Student: The target is an arsenate reductase from Actinomycetota: MAVAEELGVEHDVVLYMKSPPDRATLERIVSGLEDPVEDLVRKDAKFKDLGLNADDYVGNPAAVVDLLVDHKALMQRPLIVKGDAAIIGRPKDRIGEFLTGS

The starting minibinder is: SEAILRAIGKNLSFGEEDPELKKLSKKGFKSPEALEKAIKILRKRRKKNKKSKKFDEERQEDLNDAIDILEVALEIAQQ

Backbone model:
């Protein structure tokens, strides 16, 4: 289990670079995500091998959560959580703006 | 802020292959010097993975992400 999950609420900032959190935490993160929710789903070879359609996840938080709980390797990373807000940490400039903003 | 730097340090434990990076990660990245050392170690790993006969693209992405985060942390620490 990733160190981030053990320390997930210790500070105002939590970083996910390996494994997603549990369902309840993921639902909370998705509700505050400042990226399109479908961007949390990696569209790599694993995604394609499952025969999934990327359009099914556009604007669909419930579908994204269900997929990532069942297929943890498909979570996009790095995922940076600060209080009630979250971003995908790409490109690099977003990280600094997010971490230093209010 | 120190909380941000501490969270970054705890999450970037790639540590078992490199005792120096593991030591830096355990302490949290509380100084520009510690961040610079960690960045240097990760850049070496990124170069090694890129030259590897068994190039691991996901590892390369993870190394790029870690380096980006540490570089941002360094900029914050220098403010």
């Amino acid at each position: 289990m990733a160190v981030a999950e053990e320390l997930g609420v210790e500070h105002d900032v939590v970083l996910y670079m390996k494994s997603p959190p549990d369902r309840a935490t993921l639902e909370r993160i998705v509700s505050g995500l400042e990226d399109p929710v479908e961007d949390l789903v990696r569209k790599d070879a694993k995604f394609k091998d499952l025969g999934l359609n990327a359009d099914d996840y556009v604007g669909n938080p419930a579908a994204v959560v269900d997929l990532l709980v069942d297929h943890k390797a498909l979570m996009q990373r790095p995922l940076i959580v600060k209080g009630d807000a979250a971003i995908i940490g790409r490109p690099k400039d977003r990280i600094g703006e997010f971490l230093t903003g209010s | 802020s120190e909380a941000i730097l501490r969270a970054i340090g705890k999450n970037l434990s790639f540590g078992e292959e490199d005792p120096e990076l593991k030591k830096l990660s355990k302490k949290g990245f509380k100084s520009p010097e510690a961040l610079e050392k960690a960045i240097k170690i990760l850049r070496k790993r990124r170069k090694k993975n890129k030259k590897s006969k068994k190039f691991d693209e996901e590892r390369q992405e993870d190394l790029n992400d870690a380096i980006d985060i540490l570089e941002v942390a360094l900029e914050i620490a220098q403010q």

Tutor: All the structures and outcomes here are computed predictions, not laboratory measurements.

Student: The first round changes the binder's isoleucine 4 to glutamine, serine 13 to threonine and alanine 66 to serine. Ile4 rests on target Leu99, Ser13 has no steady partner, and Ala66 grazes target Met17. Does this impair binding?

Tutor: Yes, predicted binding is impaired, so the starting design stays. The binder shifts, and Thr13 makes backbone hydrogen bonds with target Val13 and Leu15, but Gln4 loses Leu99. A polar amide probably suits that hydrophobic spot poorly.

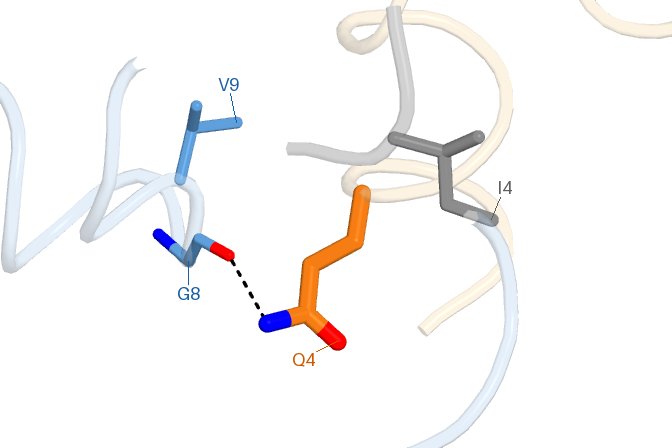
Isoleucine 4 to glutamine near target Gly8 and Val9, with the old binder laid onto the new pose, the old side chain gray, the new orange and target residues blue. In every panel, a dashed line is a polar contact in that particular model; the text follows the consensus of the predictions, so the two can differ.

Student: With only alanine 66 to glutamine, at that same spot beside target Met17, would the complex be more or less stable?

Tutor: More stable, as modelled, making this the best design so far. Gln66 still only grazes Met17, and contacts elsewhere are both gained and lost, so the cause is unclear.

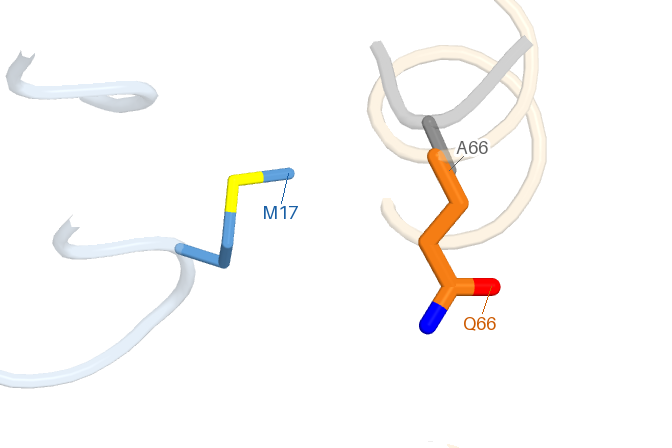
Alanine 66 to glutamine, with target Met17.

Student: Would serine 13 to proline, leucine 35 to isoleucine and glutamine 66 to alanine help or hurt? Of the old residues, only Gln66 brushes the target.

Tutor: They are predicted to help, and all three carry forward. Pro13 lies against target Met17, while Ile35 makes no contact. Proline may stiffen its loop and offer methionine a nonpolar surface, though it isn't tested alone.

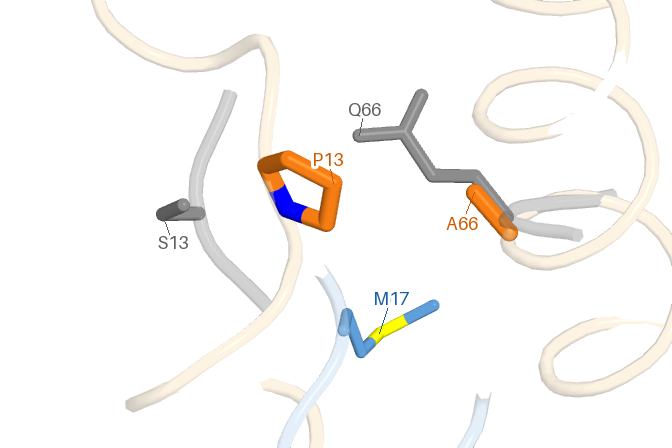
Serine 13 to proline and glutamine 66 to alanine, with target Met17.

Student: Next come asparagine 11 to histidine, valine 72 to alanine and isoleucine 76 to valine. The old residues touch target Leu15, Lys92 and Ile95, and Thr100, respectively. Does binding suffer?

Tutor: Yes, heavily, in the prediction, so they are dropped. His11 adds target Val14, but Ala72 loses Lys92. Shrinking two hydrophobic side chains on the binder's fourth helix may loosen its fit.

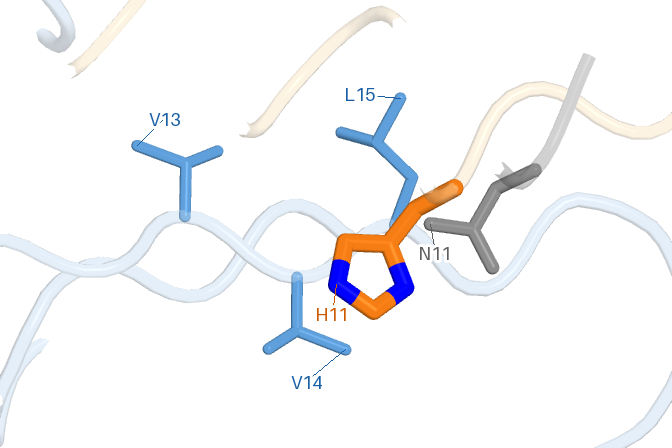
Asparagine 11 to histidine, with target Val13, Val14 and Leu15.

Student: Take aspartate 62 to asparagine, aspartate 65 to glutamate and glutamate 71 to tyrosine. On the target, Asp62 forms salt bridges with Lys18 and Arg77, Asp65 with Arg90, and Glu71 with Lys92. More stable or less?

Tutor: Much less stable, by prediction. Glu65 pairs with both arginines, but Asn62 has only a hydrogen bond to Arg77, and Tyr71 loses contact. Removing two negative charges from opposite this basic surface is a likely cost.

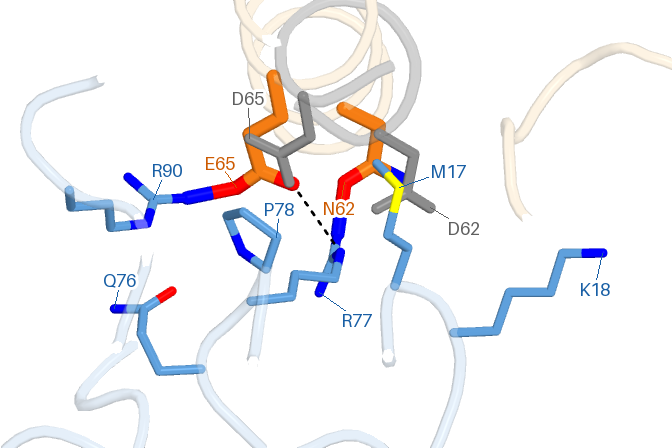
Aspartate 65 to glutamate and aspartate 62 to asparagine, with target Lys18, Arg77, Pro78 and Arg90.

Student: Glu36, in the binder's third helix, has no lasting target contact. Would glutamate 36 to lysine help or hurt?

Tutor: Neither, really, in the model, and it isn't kept. Lys36 finds no partner either, which probably explains why reversing the charge matters little.

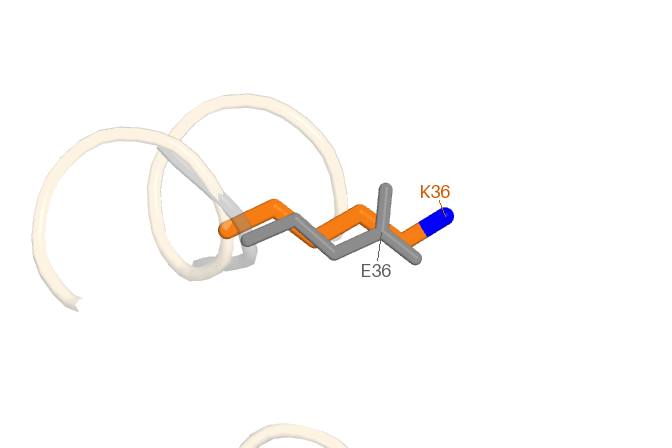
Glutamate 36 to lysine, with no target residue close enough to draw.

Student: Binder Glu58 forms salt bridges with target Lys18 and Arg77. Does glutamate 58 to glutamine impair binding?

Tutor: No, predicted binding is left intact, though Glu58 stays. Gln58 hydrogen-bonds to target Arg42, so a neutral polar group of the same length seems able to stand in here.

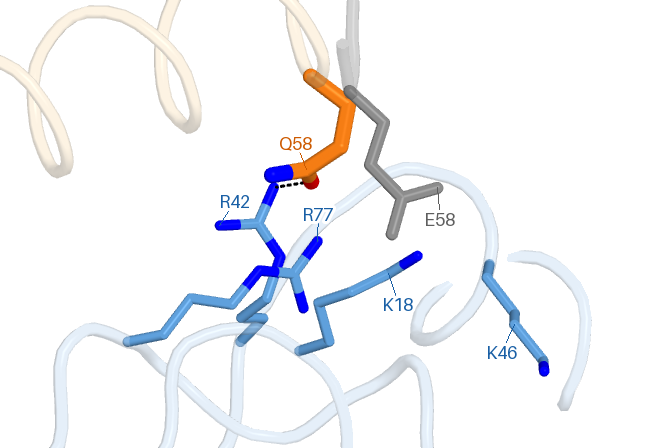
Glutamate 58 to glutamine, with target Lys18, Arg42, Lys46 and Arg77.

Student: What about stability with alanine 3 to leucine, glutamate 61 to aspartate and alanine 66 to isoleucine? Ala3 touches target Val13, Glu61 pairs with target Arg42, and Ala66 skims target Met17.

Tutor: The modelled complex is less stable. The binder shifts, with Leu3 against target Glu10 and Ile66 brushing target Leu15. Asp61 loses its salt bridge, perhaps because it is one carbon too short.

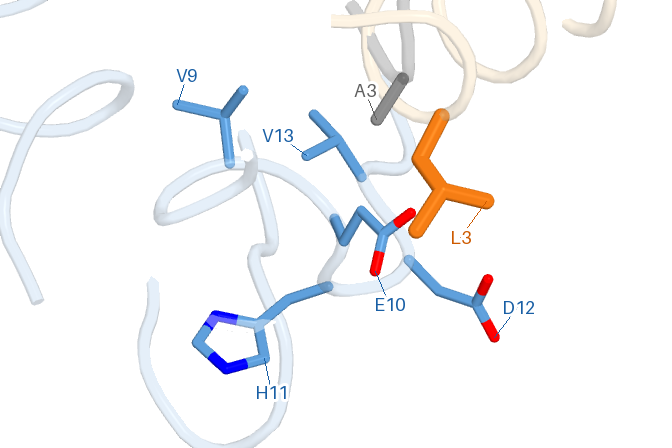
Alanine 3 to leucine, with target Val9 through Val13.

Student: Would proline 13 to serine, lysine 27 to glutamate and isoleucine 35 to leucine help or hurt? Only Pro13 touches the target, at Met17.

Tutor: They are expected to hurt. None of the new residues holds a steady contact. Losing proline's packing is the simplest explanation, though the other edits could contribute.

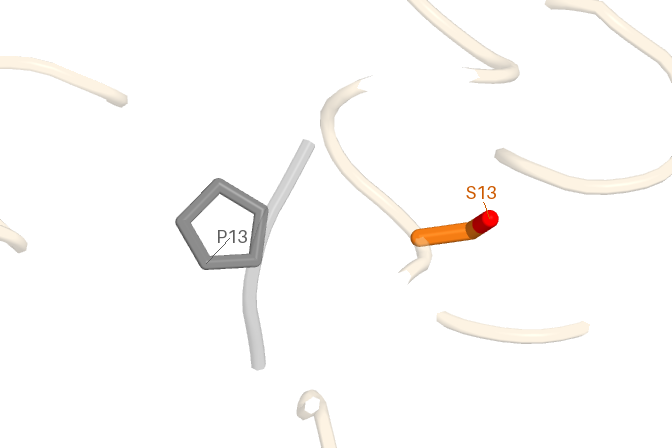
Proline 13 to serine, with the old binder laid onto the new pose and no target residue close enough to draw.

Student: Now isoleucine 4 to threonine, glutamate 58 to leucine and aspartate 62 to glutamate. Ile4 meets target Leu99, and both acids pair with target Lys18 and Arg77. Is binding impaired?

Tutor: Yes, the prediction is weaker. Thr4 and Glu62 keep those partners, while Leu58 only skirts target Arg42 and Arg77. Unlike glutamine, leucine's side chain cannot hydrogen-bond to arginine, which may be the cost.

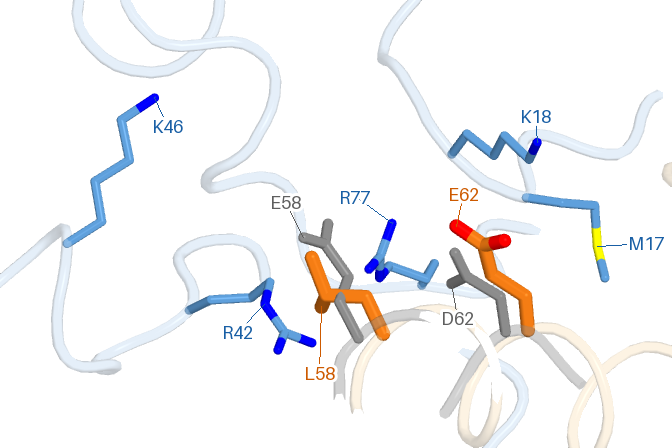
Aspartate 62 to glutamate and glutamate 58 to leucine, with target Lys18, Arg42, Lys46 and Arg77.

Student: With asparagine 11 to glycine, glutamate 36 to lysine and arginine 43 to lysine, is the complex more or less stable? Asn11 lies on target Leu15, and the others have no steady partners.

Tutor: More stable, as computed, giving a new best design so far. Gly11 lightly touches target Leu15, Met17 and Lys18, and binder Glu58 gains a salt bridge with target Arg42. Neither lysine contacts the target. Glycine may ease the turn out of the first helix, but it isn't tested alone.

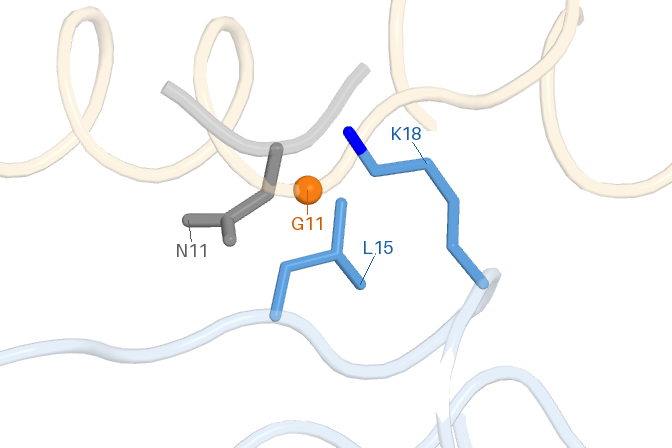
Asparagine 11 to glycine, with target Leu15 and Lys18.

Student: Would alanine 7 to valine, alanine 66 to tyrosine and isoleucine 76 to phenylalanine help or hurt? On the target, Ala7 meets Val13, Ala66 grazes Met17, and Ile76 sits on Leu99 and Thr100.

Tutor: They hurt a great deal in the prediction. Val7 keeps its partner, Tyr66 presses on Met17 and Phe76 adds target Gly96, yet binder Glu58 stops packing against target Arg42 and Arg77. The extra bulk may disturb how the helices sit.

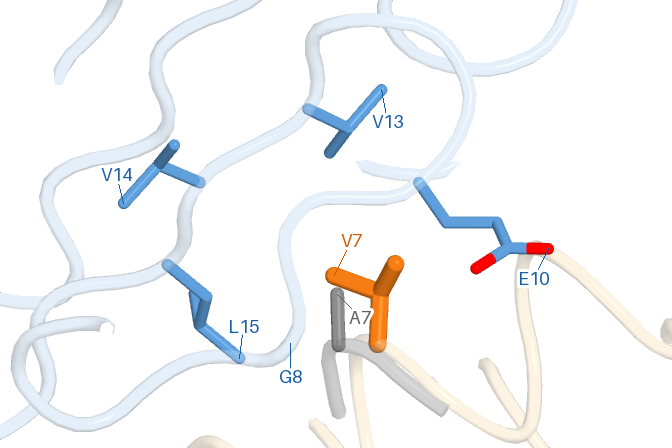
Alanine 7 to valine, with target Glu10, Val13, Val14 and Leu15.

Student: Consider glutamate 61 to aspartate, alanine 66 to methionine and aspartate 68 to glutamate. The old residues pair with target Arg42, brush target Met17 and lean on target Lys92, respectively. Does this weaken binding?

Tutor: Yes, predicted binding falls sharply. Met66 and Glu68 keep similar contacts, but Asp61 again misses Arg42, and binder Glu58 loses it too. Leaving that arginine without these partners may be the problem.

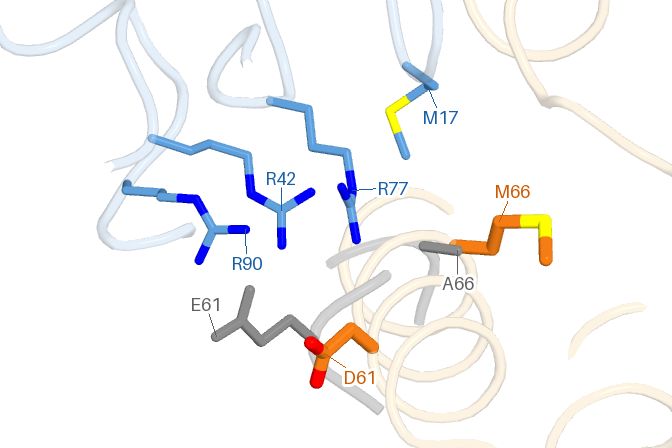
Glutamate 61 to aspartate and alanine 66 to methionine, with target Met17, Arg42, Arg77 and Arg90.

Student: How does stability respond to glutamate 58 to alanine, isoleucine 69 to lysine and valine 72 to tyrosine? Glu58 now pairs with target Arg42, Lys46 and Arg77. Ile69 rests on target Leu15, Met17 and Pro78, and Val72 on target Lys92 and Ile95.

Tutor: Predicted stability is far lower, and the binder can't be placed reliably, so its contacts are unknown. Lost salt bridges, a charge in a hydrophobic patch and an oversized ring could each contribute.

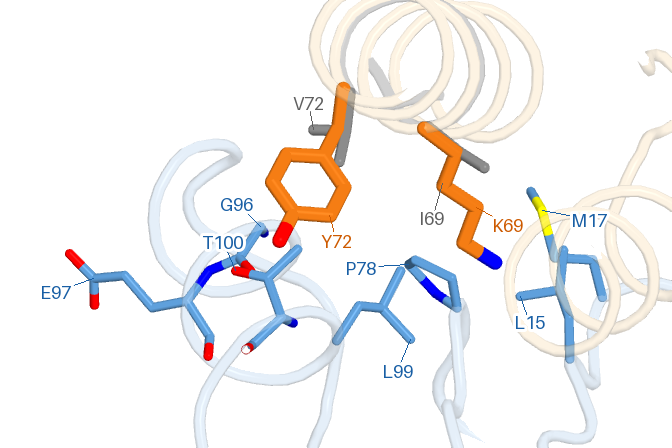
Valine 72 to tyrosine and isoleucine 69 to lysine, laid onto the earlier design's pose, with target Leu15, Met17, Pro78 and Leu99.

Student: Would aspartate 65 to serine, aspartate 68 to threonine and isoleucine 76 to leucine help or hurt? Asp65 pairs with target Arg90, Asp68 touches target Lys92, and Ile76 covers target Leu99 and Thr100.

Tutor: They are predicted to hurt badly. Ser65 loses the salt bridge, Thr68 meets Lys92 without a charge, and Leu76 hardly reaches its partners. Both charge pairing and fit probably suffer.

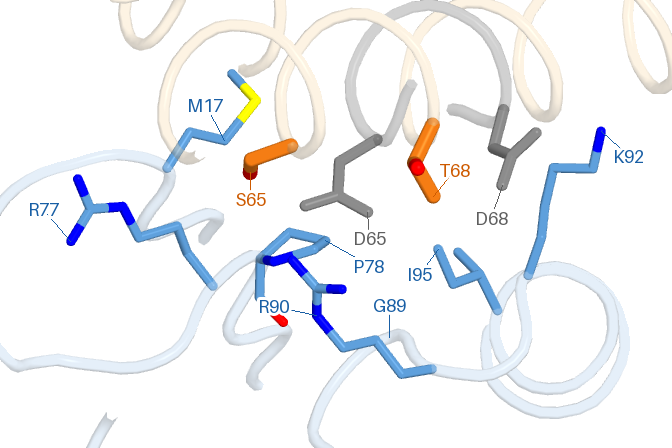
Aspartate 65 to serine and aspartate 68 to threonine, with target Arg77, Pro78, Arg90 and Lys92.

Student: Do glycine 11 to asparagine, proline 13 to serine and lysine 36 to glutamate impair binding? Gly11 brushes target Leu15, Met17 and Lys18, Pro13 sits on the latter two, and Lys36 has no partner.

Tutor: Yes, greatly, as modelled. Asn11 hydrogen-bonds to the backbone of target Val13, but Ser13 loses contact. Swapping position 36 alone mattered little earlier, so the glycine and proline seem the likelier losses.

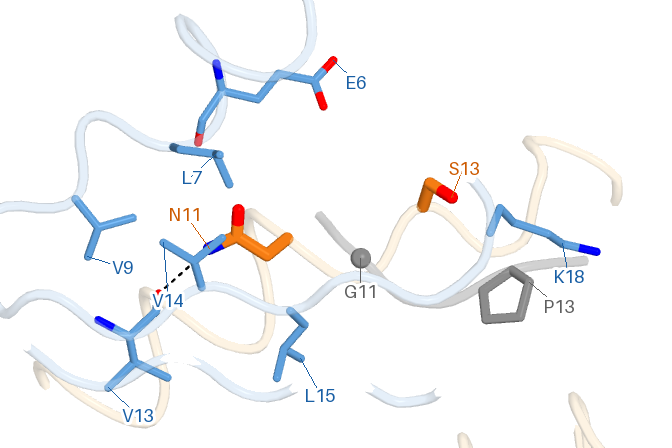
Glycine 11 to asparagine and proline 13 to serine, with target Val13, Val14, Leu15 and Lys18.

Student: Binder Glu58 bridges target Arg42, Lys46 and Arg77. With glutamate 58 to aspartate alone, is the complex more or less stable?

Tutor: Much less stable, in the prediction. Asp58 keeps only the Arg42 salt bridge, plus a backbone hydrogen bond with Arg77. Since glutamine was tolerated, albeit in an earlier design, reach may matter more here than charge.

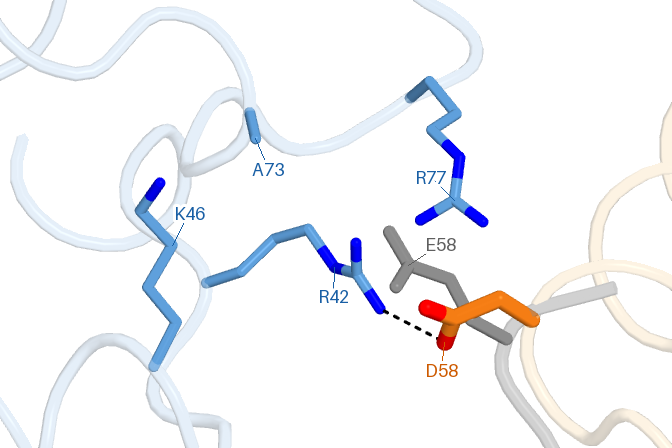
Glutamate 58 to aspartate, with target Arg42, Lys46, Ala73 and Arg77.

Student: Which design is best overall?

Tutor: The one from round eleven, with a confidently modelled interface and far better predicted binding than the start. It carries Gly11, Pro13, Ile35, Lys36 and Lys43: SEAILRAIGKGLPFGEEDPELKKLSKKGFKSPEAIKKAIKILKKRRKKNKKSKKFDEERQEDLNDAIDILEVALEIAQQ

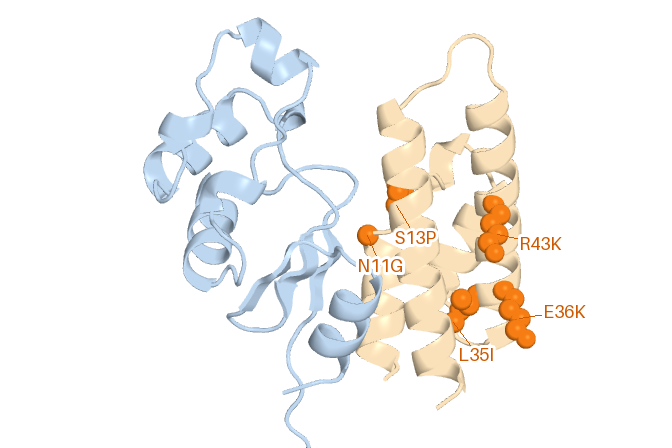
The final complex, with the target pale blue, the binder pale orange and side chains that differ from the start as orange spheres.

Student: What does this target want from a binder?

Tutor: The predictions favor a fourth helix that is first acidic, then hydrophobic. Position 58 wants a long polar side chain, here glutamate, reaching target Arg42, Lys46 and Arg77. Binder Glu61, Asp62, Asp65 and Glu71 pair with target Arg42, Arg77, Arg90 and Lys92, respectively. Binder Ile69, Val72 and Ile76 supply branched hydrophobic side chains for target Leu15, Met17, Pro78, Ile95 and Leu99.

Earlier in the binder, they favor Ile4 on target Leu99, small Ala7 on target Val13, glycine at 11, and Pro13 against target Met17 and Lys18. They disfavor shortening Glu58 or Glu61, stripping several acids, and resizing or charging the hydrophobic residues, though most of that evidence comes from combined edits.